Mutating a minibinder against a Spizellomycetales thiamine-binding domain protein

The binder covered an exposed edge of the target's β-sheet and the helix lying beside it, a surface of hydrophobic side chains and open backbone bordered by arginines. The target was a thiamine-binding protein domain-containing protein from Spizellomycetales, possibly just one domain of it, and the binder was a 66-residue miniprotein. Every structure and binding change described here was predicted by a computational model, and none was observed experimentally.

Target sequence: MKVVADFCLIPLGVGTSLTKYVAIVQQTLQASPHIKYLMHSCGTNIEGEWDHVMEAIKSCHTSLHTRHAVPRIHTTVRIGTRIDKDSSIQEKIDRVKSELESSSSSS

Starting binder: SASNYAYAASYPIKDFDDMKKYVEKFPDLRQEFIIDEDGGMYADAYSDDEADLEAYEAFYLENIAQ

The two are predicted to dock like this:
Amino acid sequence: MKVVADFCLIPLGVGTSLTKYVAIVQQTLQASPHIKYLMHSCGTNIEGEWDHVMEAIKSCHTSLHTRHAVPRIHTTVRIGTRIDKDSSIQEKIDRVKSELESSSSSS
Amino acid sequence: SASNYAYAASYPIKDFDDMKKYVEKFPDLRQEFIIDEDGGMYADAYSDDEADLEAYEAFYLENIAQ
């Protein structure tokens, strides 16, 4: 099943320097096979086949807990799927643009 | 994006396979999945239609809580 998801991973109990942990998440995703990802101000968009996407998120947890001594993590995942057609980050953006053009092009 | 829905529900799940069951069953429902700081996992649903939350609960009882 192909998914387009967004996850917000919050390390807890790590003091004031969060930039290190954000970089570790991005490095983990960069090393993760068969996914596309994009960091944004409130989390990370990720897309790929279900098993690859979930393994990538799990790898972020495993790396932070075991290699970087992060004691607690809270992660929220929002998942968009279209079983009747493929979905992608760009396709969702294009659909929004199309709706906006339809609304604003009425004269 | 902020949620402003009349009804919400949350049910514990065991793993990513349970998460997949919810995504497959309710592809158009507003859902969030939590991996909490104590190692628990949850499936959260939001809707303006209470019947959607009733279906969510029924699915939990029949397919997840087993």
């Amino acid at each position: 099943m192909k998914v387009v998801a967004d996850f917000c991973l919050i390390p807890l109990g790590v003091g004031t320097s969060l930039t290190k942990y954000v970089a570790i998440v991005q490095q983990t995703l960069q090393a993760s096979p068969h996914i596309k990802y994009l960091m944004h101000s409130c989390g990370t968009n990720i897309e790929g086949e279900w098993d690859h996407v979930m393994e990538a998120i799990k790898s972020c947890h495993t790396s932070l807990h075991t290699r970087h001594a992060v004691p607690r993590i809270h992660t929220t995942v929002r998942i968009g799927t279209r079983i009747d057609k493929d979905s992608s980050i760009q396709e969702k953006i294009d659909r929004v643009k199309s709706e906006l053009e339809s609304s604003s092009s009425s004269s | 994006s902020a949620s402003n829905y009349a009804y919400a529900a949350s049910y514990p799940i065991k793993d990513f396979d349970d998460m997949k069951k919810y995504v497959e069953k309710f592809p158009d429902l507003r859902q969030e999945f939590i991996i909490d700081e104590d190692g628990g996992m949850y499936a959260d649903a939001y809707s303006d239609d209470e019947a959607d939350l009733e279906a969510y609960e029924a699915f939990y009882l029949e397919n997840i809580a087993q």

At the start, the binder's first helix laid F16, M19, K20, V23 and E24 over target residues M1, W50, M54 and I79. Its second strand paired with the target's edge strand, and the loop that followed reached target R72. Each mutant was made from the current lead, the best design up to that point, and compared with it. Mutations always refer to the binder.

1. I35R replaced a second-strand isoleucine that packed against target H61 and made a backbone hydrogen bond to T75. From what the model said, the mutation likely diminished binding greatly. No reliable bound structure emerged. A long, charged side chain probably suited this spot between the target's strand and helix less well than a compact hydrophobic one.

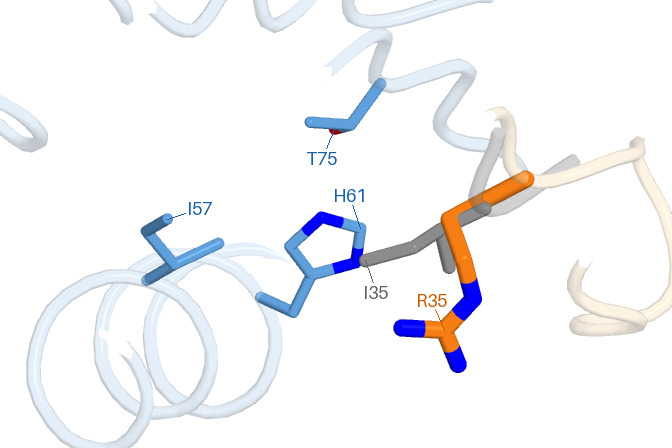
I35R overlaid on the starting pose near target I57, H61 and T75, with the old side chain gray, the new one orange and target residues blue. In every panel, a dashed line is a polar contact in that particular model; the text follows the consensus of the predictions, so the two can differ.

2. F16Y and K20Y changed two helix residues: F16 rested on target M54, and K20 on M1 and W50. With both included, the binder was expected to underperform the current lead by a wide margin. The model could not place it with confidence. An added hydroxyl at 16 or a rigid ring at 20 may have disturbed the packing, but their effects could not be separated.

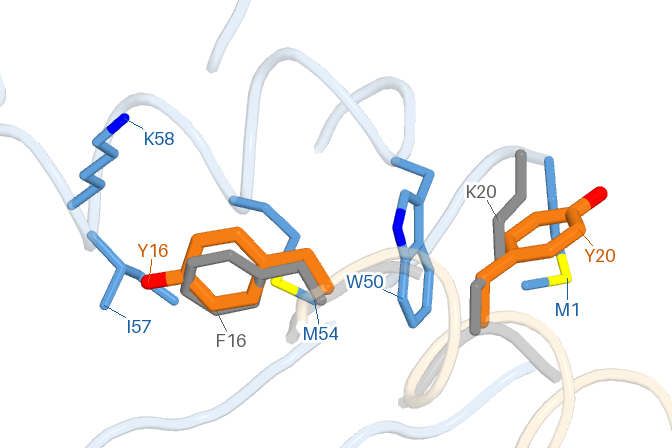
F16Y and K20Y with target M1, W50, M54, I57 and K58.

3. V23I enlarged a helix valine nestled among target M1, W50 and I79. For predicted binding, this was harmful. The isoleucine kept the same partners and binder I35 gained packing against target T75, but binder E37 lost its salt bridge to target R72. Perhaps the valine already filled the space, and the extra carbon shifted the binder.

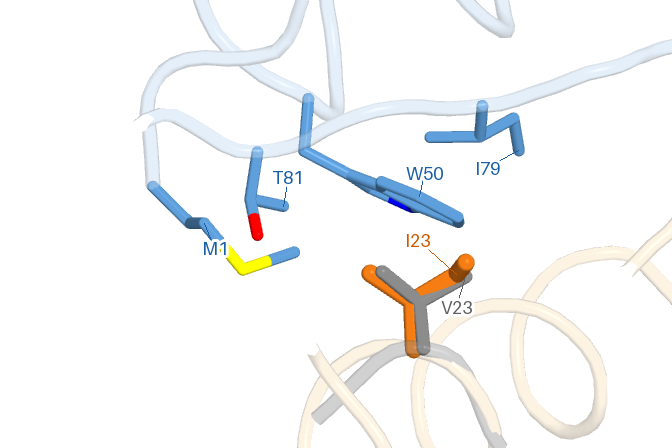
V23I among target M1, W50, I79 and T81.

4. V23I was combined with F33Y, at a strand phenylalanine that packed on target I79 and hydrogen-bonded to the V77 backbone. Judged against the current lead, this mutant's modelled hold was far looser. Its position on the target was uncertain. Since V23I alone had cost less, the tyrosine probably added to the damage, perhaps by bringing a hydroxyl into hydrophobic surroundings.

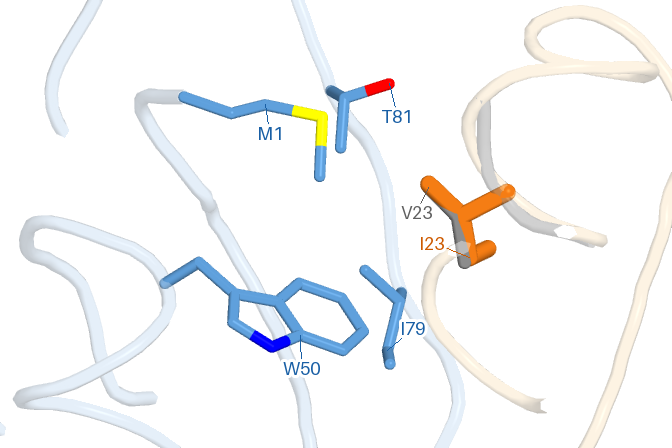
The V23I mutation of this pair, with target M1, W50, I79 and T81.

5. I34T put a smaller, polar residue in place of a strand isoleucine that leaned on target T76. The mutation weakened the predicted interaction. The threonine only grazed target H74, T75 and T76, and binder E37 again lost its salt bridge to R72. Both residues are β-branched and comfortable in strands, so the missing hydrophobic bulk was the likelier cause.

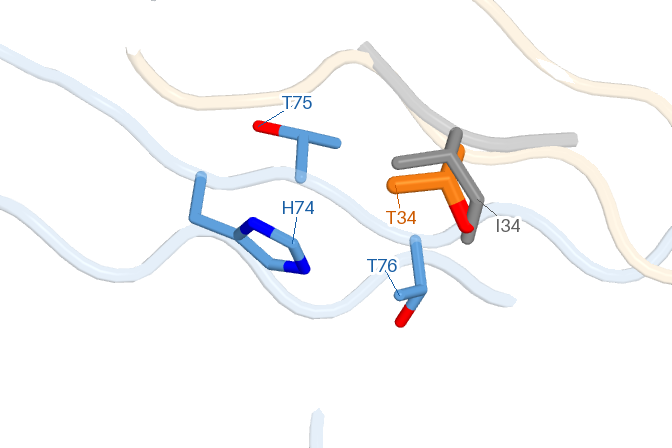
I34T opposite target H74, T75 and T76.

6. I35P returned to the isoleucine that touched target H61 and paired with the T75 backbone. With proline in place, computed binding fell steeply. No dependable complex was obtained. Proline lacks an amide hydrogen and fits poorly into a regular strand, so it probably disrupted the pairing as well as giving up the isoleucine's packing.

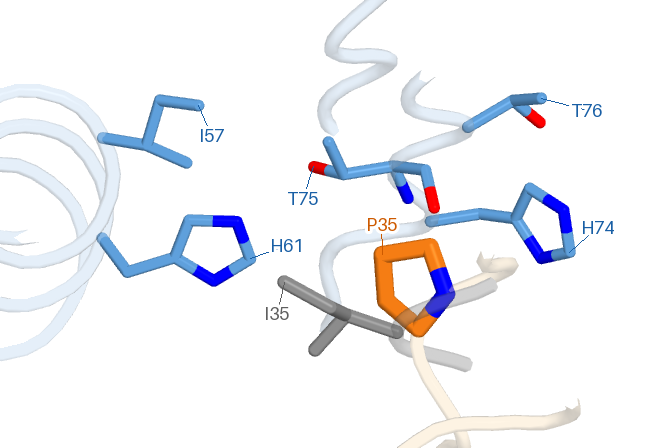
I35P superimposed on the starting pose, with target I57, H61 and H74 to T76.

7. R30Q neutralized a loop arginine that sat close to the like charge of target R78. According to the model, this likely had little or no effect on binding, and the lead was unchanged. The glutamine scarcely reached R78. Removing the repulsion was apparently not enough to matter by itself.

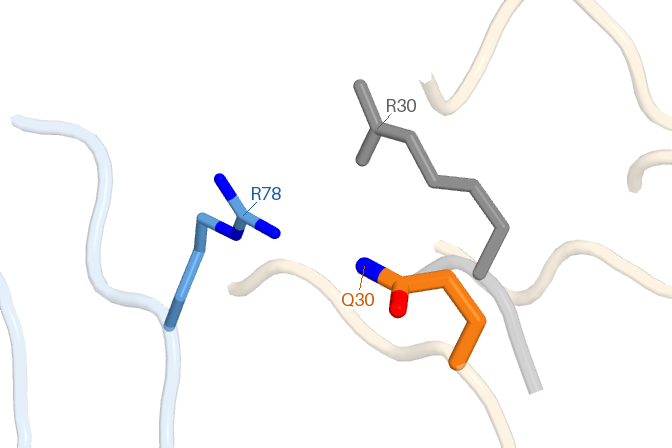
R30Q beside target R78.

8. K20V and V23S altered the helix residues that both lay on target M1 and W50, with V23 also touching I79. Carrying the pair, the binder was predicted to fall far short of the current lead. It found no convincing placement. Valine lacks lysine's reach and serine offers little nonpolar surface, so either could have left the patch around W50 poorly covered.

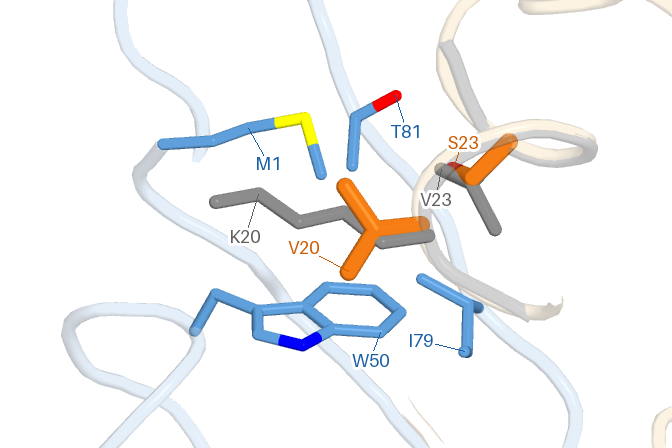
K20V and V23S mapped onto the starting pose, with target M1, W50, I79 and T81.

9. F16I removed the ring resting on target M54, while D36Q changed a strand residue that only brushed I73 and H74. For computed binding, the combination was very harmful. The binding mode was left unresolved. Losing the phenylalanine's broad face was a plausible cause, although D36Q may have contributed.

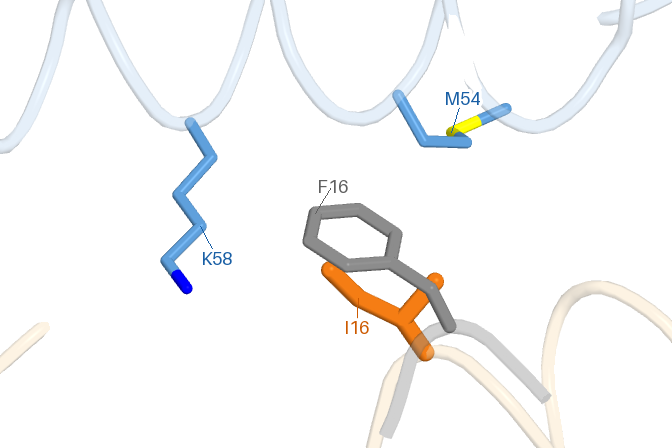
F16I near target M54 and K58.

10. I34L and I35W replaced neighboring isoleucines, the first packed on target T76 and the second on H61, with its backbone bonded to T75. Against the current lead, the predicted grip was much looser. No trustworthy structure resulted. Tryptophan may have been too large, and the pair also removed β-branching from the strand, so neither mutation could be singled out.

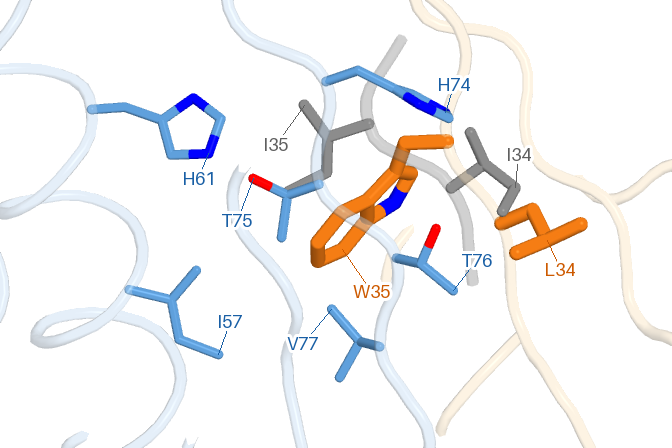
I34L and I35W with target I57, H61 and H74 to V77.

11. E24Q neutralized a helix glutamate lying on target M1, and R30E reversed the charge next to target R78. Together they strengthened the modelled interaction, and this mutant became the current lead. Q24 still packed on M1, while E30 made only slight contact with R78. An acid near that arginine made electrostatic sense and might have supplied what neutral Q30 had not, but E24Q could equally have been responsible.

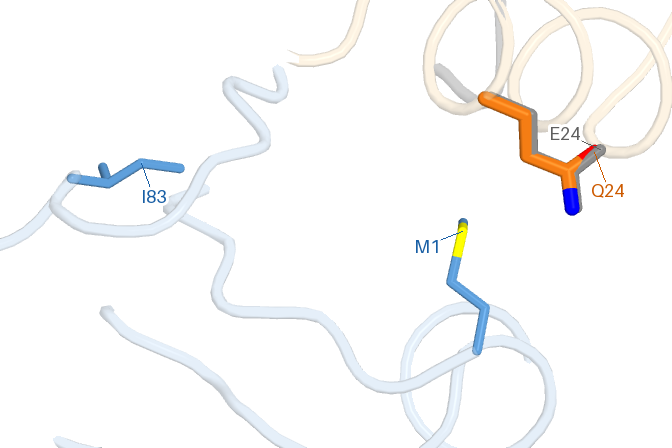
E24Q near target M1 and I83.

12. S10K changed a first-strand serine with no persistent target contact, and F33L shrank the residue that packed on target I79 and paired with V77. With these in place, predicted binding rose, and both were carried forward. K10 made no lasting contact either. L33 kept the backbone bond and now packed on V77, while binder Q31 gained a backbone hydrogen bond to target I79 and binder M19 lost contact with target M54. The smaller side chain may have let the strands pair further along, though S10K was never tested separately.

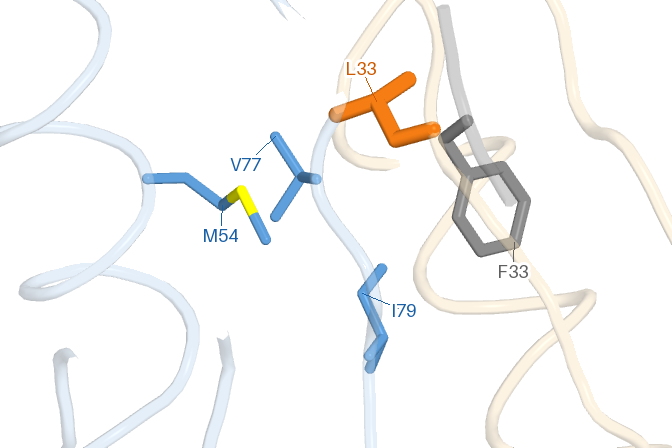
F33L with target M54, V77 and I79.

13. L33H and E37H replaced the leucine on target V77 and a loop glutamate that packed on L12 and R72 and hydrogen-bonded to H74 and the I73 backbone. From what the model said, they likely reduced binding severely. The binder had no well-defined position. A polar ring at 33 or the loss of the acid at 37 could each have accounted for this.

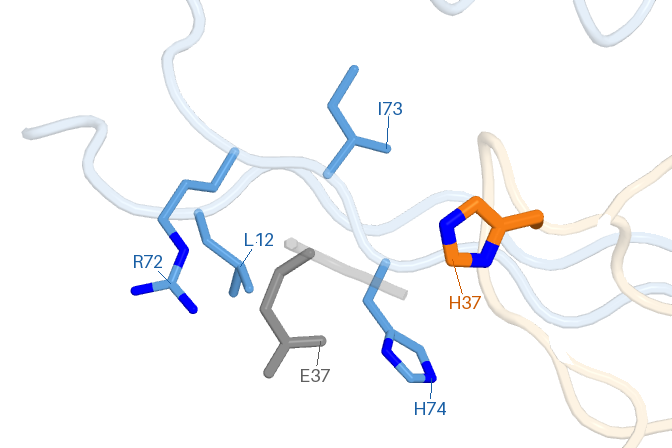
E37H overlaid on the lead's pose, with target L12, R72, I73 and H74.

14. L33M and E37L changed the same residues, the leucine against target V77 and the glutamate by L12, R72, I73 and H74. With both included, the binder was expected to trail the current lead badly. Again the model settled on no reliable complex. Methionine was a fairly conservative swap, so suspicion fell more on the leucine at 37, whose side chain could offer neither charge nor hydrogen bonds.

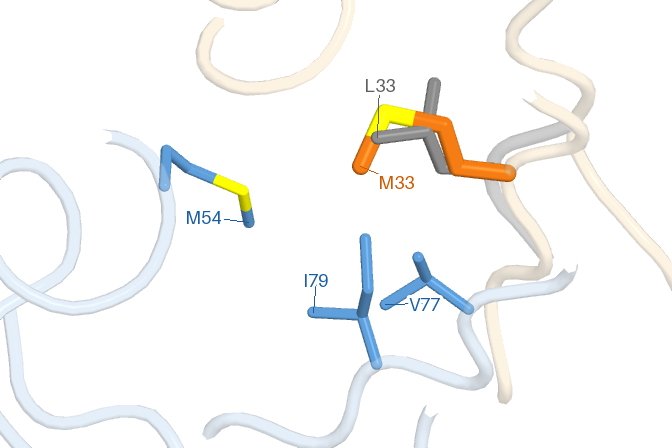
L33M with target M54, V77 and I79.

15. A2F changed a loop alanine with no steady target contact, and L33F restored the original ring in place of the leucine on target V77. For predicted binding, the pair was strongly harmful. F2 did not engage the target. F33 kept its backbone bond and packed on target I79 again, binder M19 regained target M54, and binder I34 lost target T76. This was consistent with leucine fitting better, but the contacts hardly explained so large a drop, and A2F may have shared in it.

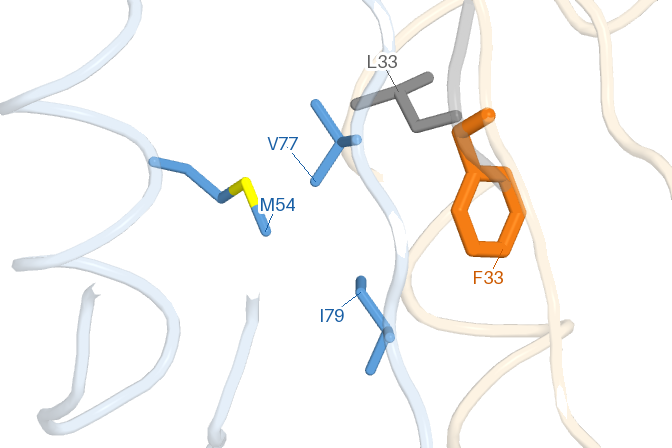
L33F with target M54, V77 and I79.

16. L33Q made the side chain on target V77 polar, and D38E lengthened a loop aspartate that formed a salt bridge with R72. Judged against the current lead, the computed hold was far looser. The bound arrangement could not be established. An amide against a hydrophobic patch seemed the likelier problem, although the longer acid might also have been misaligned.

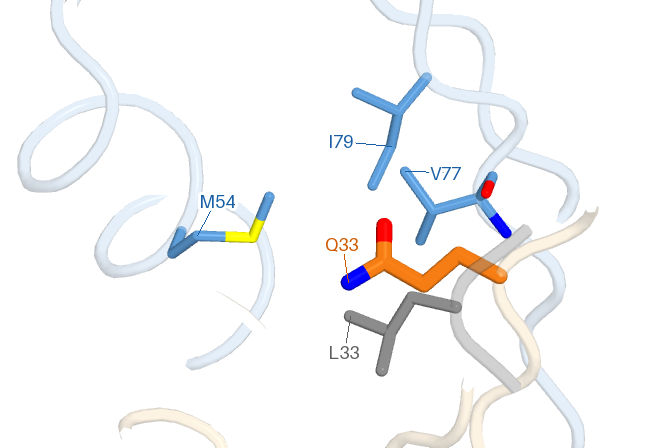
L33Q superimposed on the lead's pose, with target M54, V77 and I79.

17. Y42W enlarged an aromatic residue in the third strand that had no sustained contact with the target. The mutation strengthened the predicted interaction, and the mutant became the current lead. W42 did not engage the target either, so the contacts offered no explanation. It may have helped indirectly, by steadying the binder's own sheet.

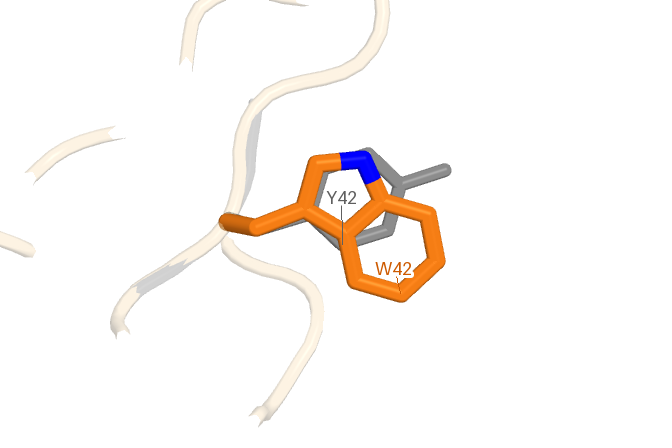
Y42W, with no target residue close enough to be drawn.

18. P27R replaced a loop proline packed on target I83, and E37I replaced the glutamate that met L12, R72, I73 and H74. With these in place, modelled binding fell sharply. No credible placement was found. The loss of the glutamate may again have mattered, as may the loss of the proline's packing and rigidity.

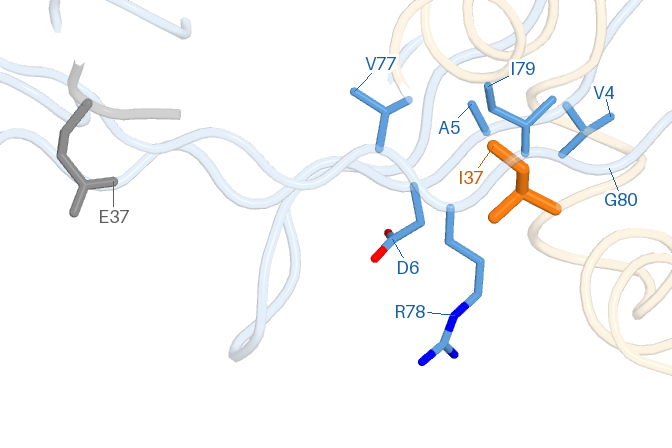
E37I laid onto the lead's pose, with target V4 to D6 and V77 to G80 drawn.

The best design overall was mutant 17, which carried S10K, E24Q, R30E, F33L and Y42W. It was predicted to bind far better than the starting design, and its interface was modelled with confidence.

Final binder: SASNYAYAAKYPIKDFDDMKKYVQKFPDLEQELIIDEDGGMWADAYSDDEADLEAYEAFYLENIAQ

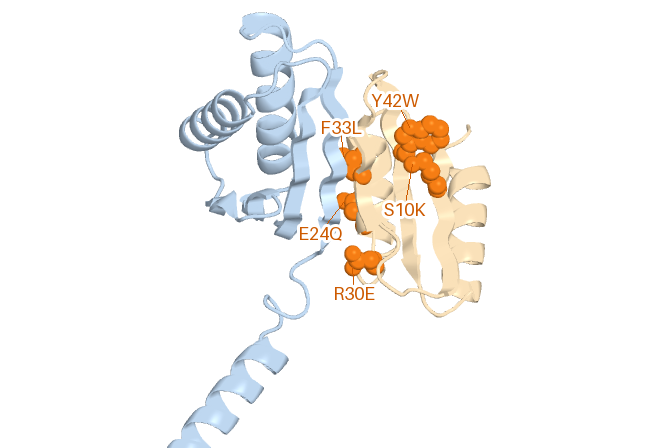
The whole final complex, with the target pale blue, the binder pale orange and the side chains that differ from the start as orange spheres.

The predictions favored a binder that extended the target's sheet, with the backbones of Q31, L33, I35 and E37 bonded to target I79, V77, T75 and I73. Along that strand they preferred medium-sized hydrophobic side chains: leucine at 33 on target V77, isoleucine at 34 on T76 and isoleucine at 35 on H61. Threonine at 34 and arginine or proline at 35 were each disfavored on their own.

On the helix, the favored design kept F16 on target M54 and K58, M19 on W50 and I79, and a small hydrophobic residue at 23, where even isoleucine did worse than valine. Binder K20 lay on target W50 and formed a salt bridge with D51, while binder Q24 and P27 covered target M1 and I83.

Around the edges, the predictions favored acids facing the target's arginines. In the final model, binder E30 and E32 formed salt bridges with target R78, and D38 with R72, while E37 hydrogen-bonded to target H74. Every mutant that replaced F16, K20 or E37, or put a polar residue at 33, fared much worse. Each of those carried a second mutation, so the evidence for avoiding such changes was suggestive rather than conclusive.